The binder covers a surface of the periplasmic component of the mercuric transport protein from Pseudomonadota that is formed mainly by one helix and its neighbouring loops. All structures and binding effects described here are computed, and none has been measured.

Target sequence: MKIKWAAMVLLFFGSVTSYAAEADQTVVFDVQKMTCATCPIAVRTAIRRVDGVKSVRVSFEDKSAVVTFDPSTTSTAVIAKASTDVGFPATARVSE

Starting binder, a 63-residue minibinder: PSIKEMLEDQIITRARIKRYLQEQLDANPPDSEAARIIRAMMRTIAGEVYALDELLAEVEAQQ

Binder helices 1 and 2 lie against the target helix that carries T38, I41, R44, T45, R48 and R49. Each step mutates the binder and is compared with the baseline, the best design up to that point.

Step 1 is E8T in helix 1, where E8 rests against target T45 and R49. The mutant is predicted to bind less avidly than the baseline and is set aside. T8 touches the same residues, so the cost may come from removing a negative charge near the arginine or from threonine's poorer fit to a helix.

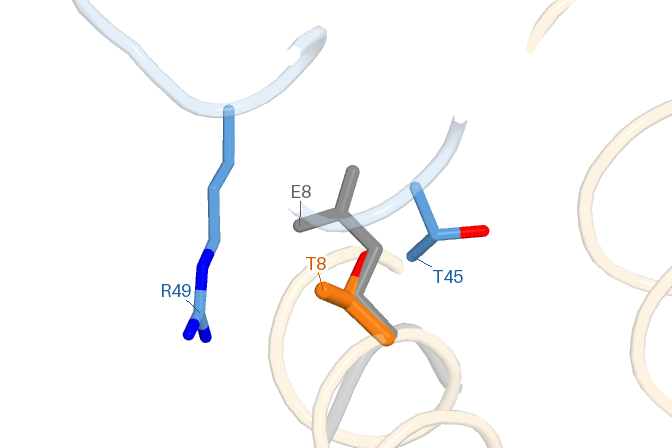
E8T beside target T45 and R49, with the old side chain in gray, the new one in orange and target residues in blue. Dashes in these pictures mark polar contacts in a single prediction; the text counts only contacts that most of the models share.

Step 2 combines R19T and D53L. In helix 1, R19 contacts target G87 and hydrogen-bonds to its backbone; in helix 2, D53 lies on target I41 and forms a salt bridge with R44. In silico, the pair looks like a large downgrade and is dropped. The binder can no longer be placed reliably on the target. Neither new side chain can reproduce its predecessor's polar interaction, but their separate effects are unknown.

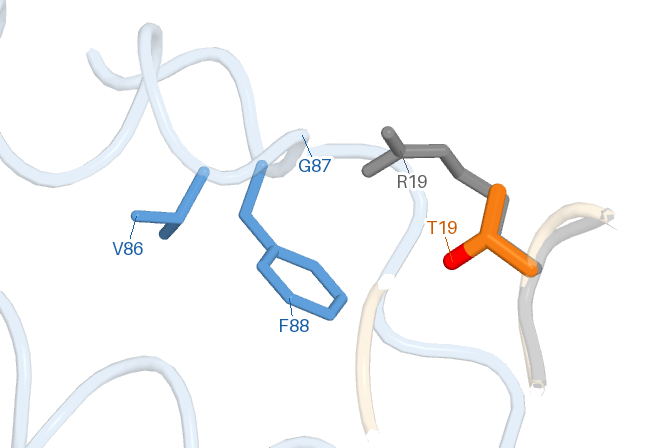
R19T near target V86, G87 and F88, with the variant laid onto the earlier design's pose.

Step 3 combines I12V and E60V. Binder I12 sits among target T45, A46, R49 and V86, while E60 in helix 2 pairs with target R48. Against the baseline, predicted binding is much weaker, and neither mutation is kept. V12 reaches only V86, and V60 makes no lasting contact. The smaller side chain at 12 plausibly underfills a hydrophobic patch, although the two mutations are not separated.

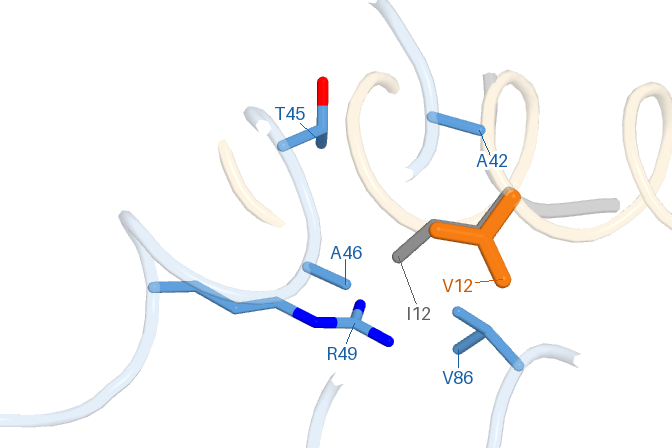
I12V among target A42, T45, A46, R49 and V86.

Step 4 combines K18T and L56Y. In helix 1, K18 hydrogen-bonds to target T38; in helix 2, L56 grazes target T45. Modelled binding improves greatly, and the double mutant becomes the baseline. T18 rests on target C36, while Y56 has no persistent target contact. Elsewhere, binder E8 gains a salt bridge with target R49 and I12 reaches target A42, while binder I11, R16 and R19 lose contacts with target T45, D85 and G87, respectively. These scattered changes suggest that the binder settles slightly differently.

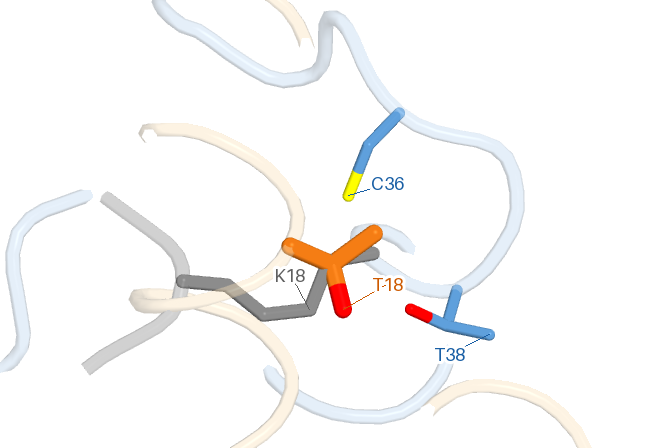
K18T beside target C36 and T38.

Step 5, Y56L, restores leucine in place of a tyrosine that makes no consistent contact. This binder should bind less avidly than the baseline, so Y56 stays. L56 again brushes target T45, and binder R19 loses its hydrogen bond to the target K33 backbone and its contact with F88. The reversion shows that tyrosine contributes to the predicted gain, perhaps through the binder's shape or seating, since its own contacts offer no explanation.

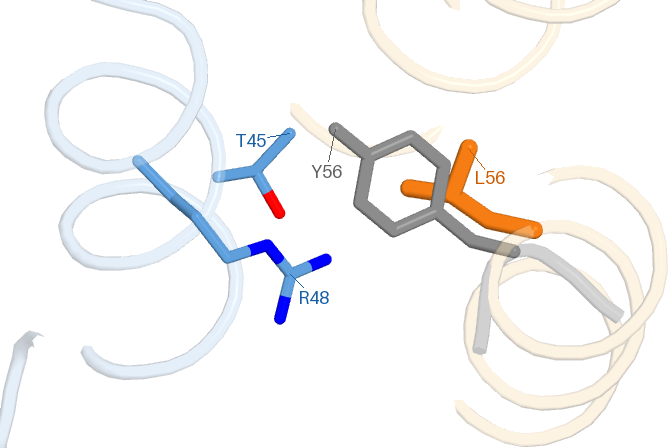
Y56L near target T45 and R48.

Step 6 is G47A, at a helix 2 position that does not engage the target. The computed result looks like a wash, and G47 is retained. Alanine also makes no contact, and any help it gives the helix is not evident.

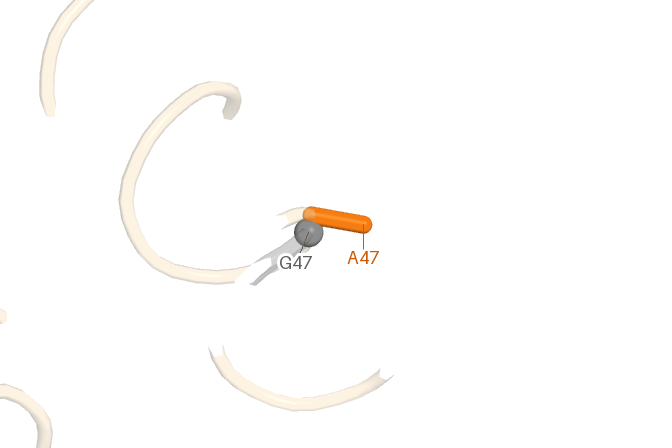
G47A, with no target residue close enough to be drawn.

Step 7 combines E8L and D9G in helix 1. Both original residues form salt bridges with target R49, and E8 also leans on T45. Predicted binding is weaker than the baseline's, and the pair is discarded. L8 still contacts T45 and R49, but G9 has no partner and both bridges disappear. Binder I11 gains target A42 and Y56 gains target T45, while I12 loses target A46. Lost charge pairing is a likely cause, though glycine may also loosen the helix.

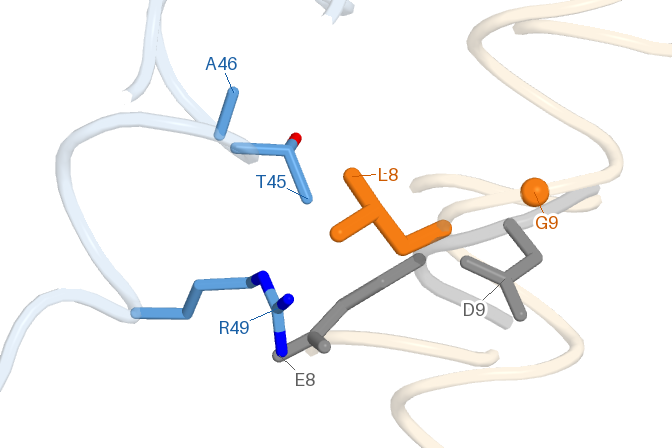
E8L and D9G near target T45, A46 and R49.

Step 8 is A46R in helix 2, where the binder's alanine only skims target T38. Modelled binding persists essentially unchanged, and the mutation is not adopted. R46 does lie against T38, but burying part of a flexible, charged side chain may cost as much as the contact returns.

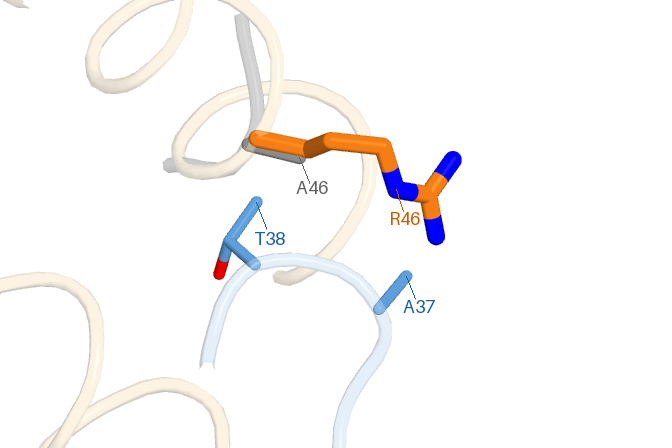
A46R beside target A37 and T38.

Step 9, A46I, replaces the same alanine at the edge of target T38. The binder with this mutation should bind more avidly, and it becomes the baseline. I46 presses on T38, as binder A15 now does, while I11 loses target I41 and Y50 loses target T38. Because arginine also reaches T38, the benefit probably depends on isoleucine's compact, nonpolar shape, which suits the threonine methyl group.

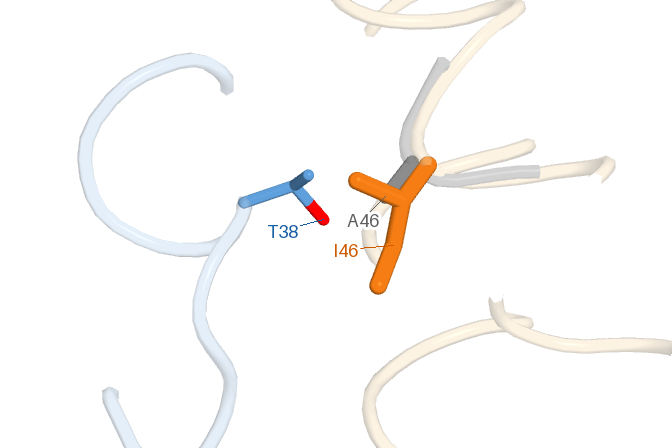
A46I beside target T38.

Step 10 is T18E, at the helix 1 position resting on target C36. In silico this looks like an upgrade, and E18 is carried forward. Glutamate contacts target C36, A37 and T38, hydrogen-bonding to the backbone of A37 and T38 and to the T38 side chain. Binder I11 and Y50 recover the contacts they had just lost. The target helix begins here, where exposed backbone NH groups typically welcome a carboxylate, which likely explains the gain.

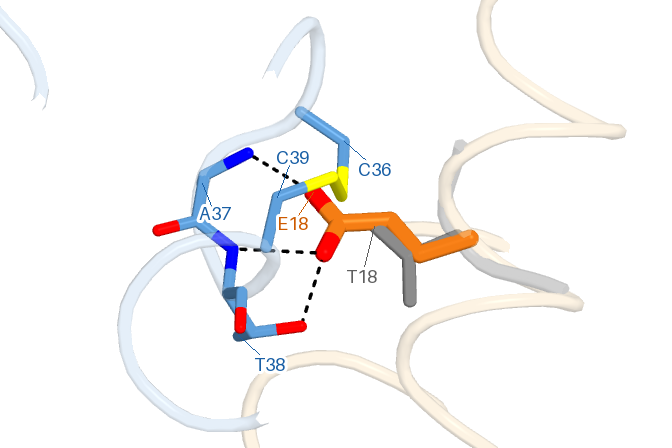
T18E beside target C36, A37, T38 and C39.

Step 11, E60N, alters the helix 2 glutamate paired with target R48. Predicted binding is about equivalent to the baseline's, which stands. N60 has no stable contact, and binder I11 slips from target I41. The salt bridge seems dispensable, perhaps because it lies at the solvent-exposed rim.

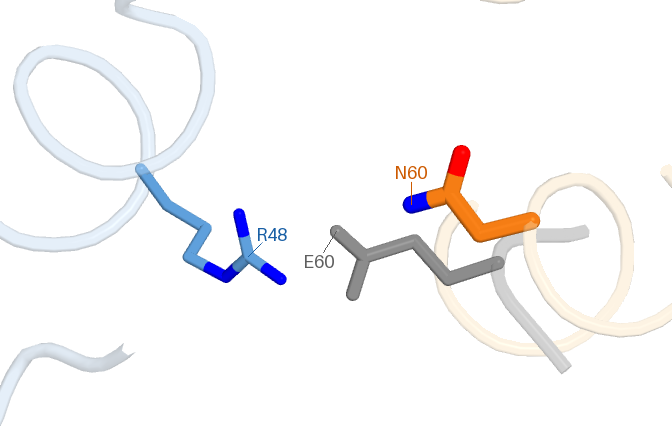
E60N near target R48.

Step 12, E18D, shortens the binder side chain bonded to target A37 and T38. Computed binding stays about the same, and E18 remains. D18 keeps its contact with C36 and its backbone and side-chain bonds to T38, but no longer reaches A37. Binder I11 and Y50 lose target I41 and T38, respectively, while a close approach of like charges between binder R19 and target K33 disappears. A carboxylate engaging T38 appears sufficient.

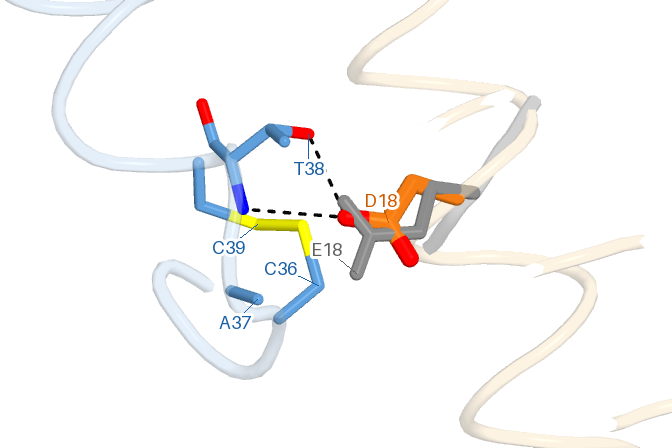
E18D beside target C36, A37, T38 and C39.

Step 13 is Y50H in helix 2, where tyrosine covers target T38 and I41. The mutant should bind about as avidly as the baseline and is not taken up. H50 touches both residues only lightly, suggesting that close packing by this ring adds little.

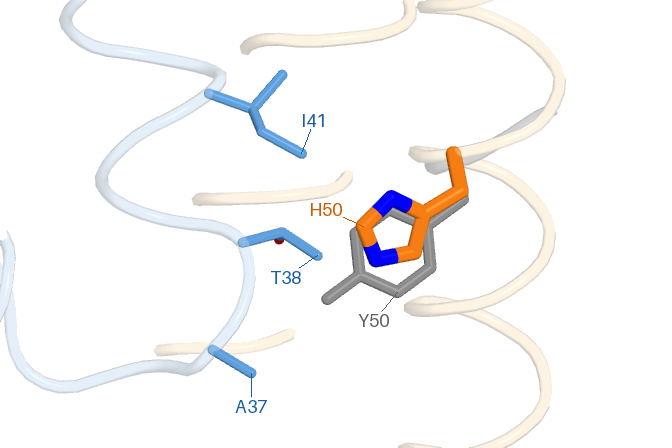
Y50H near target A37, T38 and I41.

Step 14, D53F, replaces the binder aspartate that contacts target I41 and bridges to R44. The model shows little net effect, so D53 stays. F53 lies against both residues, while binder I11 loses target I41 and E60 loses its bridge to target R48. Aromatic packing may compensate for the missing charge pairs. This tolerance points toward R19T as the costlier mutation in step 2, though leucine and the earlier background could behave differently.

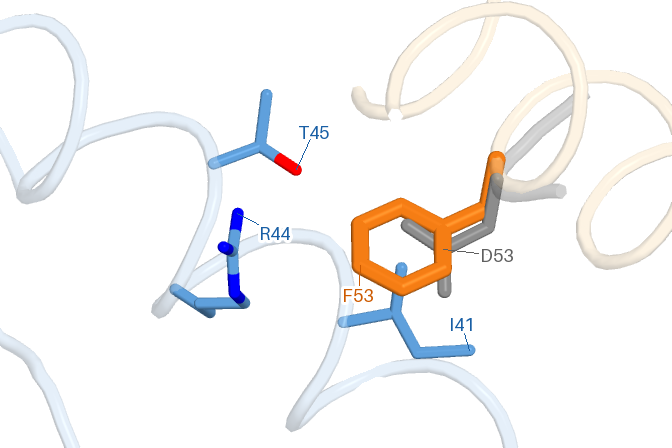
D53F beside target I41, R44 and T45.

Step 15 is I37T, at a helix 2 position with no sustained target contact. Predicted binding is equivalent, and the baseline is unchanged. The threonine likewise stays clear of the target, consistent with a position outside the interface.

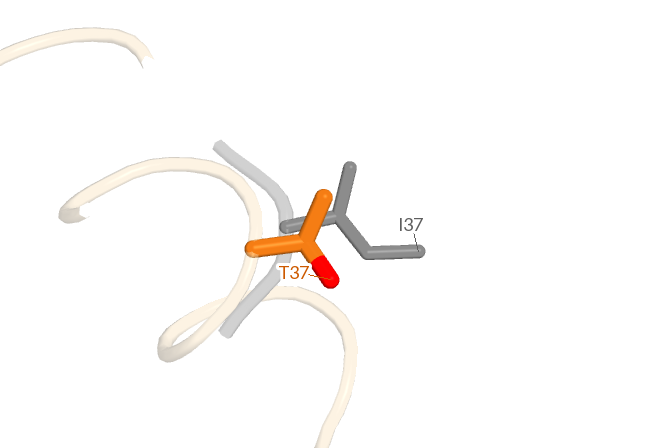
I37T, with no target residue near enough to be drawn.

Step 16 combines E18M and E60Q, replacing the binder glutamates that hydrogen-bond to target A37 and T38 and pair with target R48. Modelled binding deteriorates sharply, and both mutations are rejected. M18 contacts C36 and T38 without hydrogen bonds, and Q60 only brushes R48. Binder R16 loses target F88, Y50 loses target T38, and R19 no longer crowds the charge of target K33. Since E60N is tolerated, the lost bonds at position 18 are the likelier cause, although E18M is not tested alone.

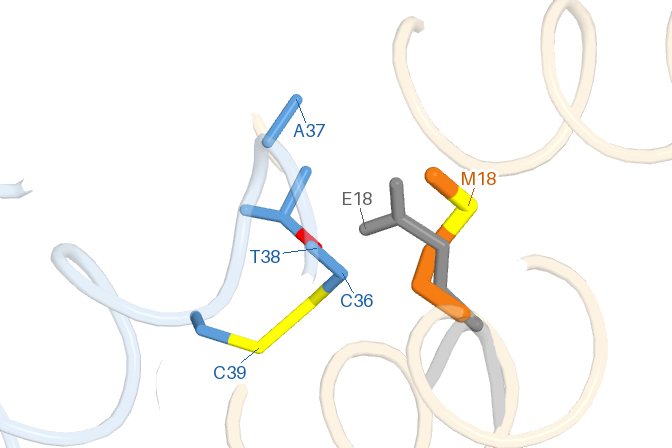
E18M beside target C36, A37, T38 and C39.

Step 17 is A15S in helix 1, where alanine sits against target T38. The mutant is expected to bind about as avidly as the baseline, and A15 is kept. S15 preserves the contact and adds hydrogen bonds to the T38 backbone and side chain. These may merely repay the cost of removing water from the hydroxyl.

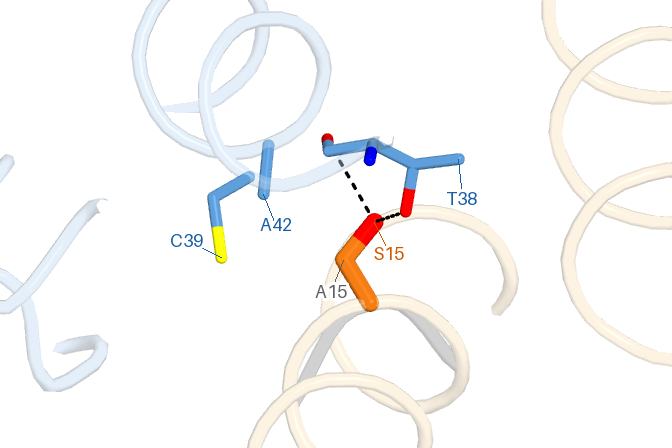
A15S beside target T38, C39 and A42.

The best design is the one from step 10, carrying K18E, A46I and L56Y relative to the start. It is predicted to bind much more strongly than the starting binder, with a confidently modelled interface.

Final binder: PSIKEMLEDQIITRARIERYLQEQLDANPPDSEAARIIRAMMRTIIGEVYALDELYAEVEAQQ

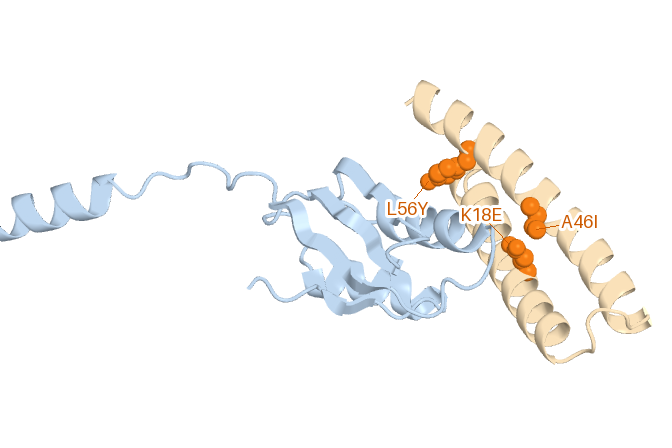
The whole final complex, with the target in pale blue, the binder in pale orange and side chains that differ from the start as orange spheres.

The predictions favor a binder that surrounds target T38, with glutamate or aspartate at position 18 to accept hydrogen bonds, isoleucine at 46 and a small residue at 15. They also favor glutamate at 8 near target R49 and tyrosine over leucine at 56, whose effect appears indirect. Evidence from paired mutations supports keeping D9 against target R49, I12 on target A42, T45, A46 and V86, and R19 reaching the target backbone at K33 and G87. Binder positions 37, 47, 50, 53 and 60 each tolerate the single substitution tested. The changes to avoid, mostly judged from pairs, are shortening the side chains at 12 or 19, removing the acids facing target R49, and placing a nonpolar residue at 18.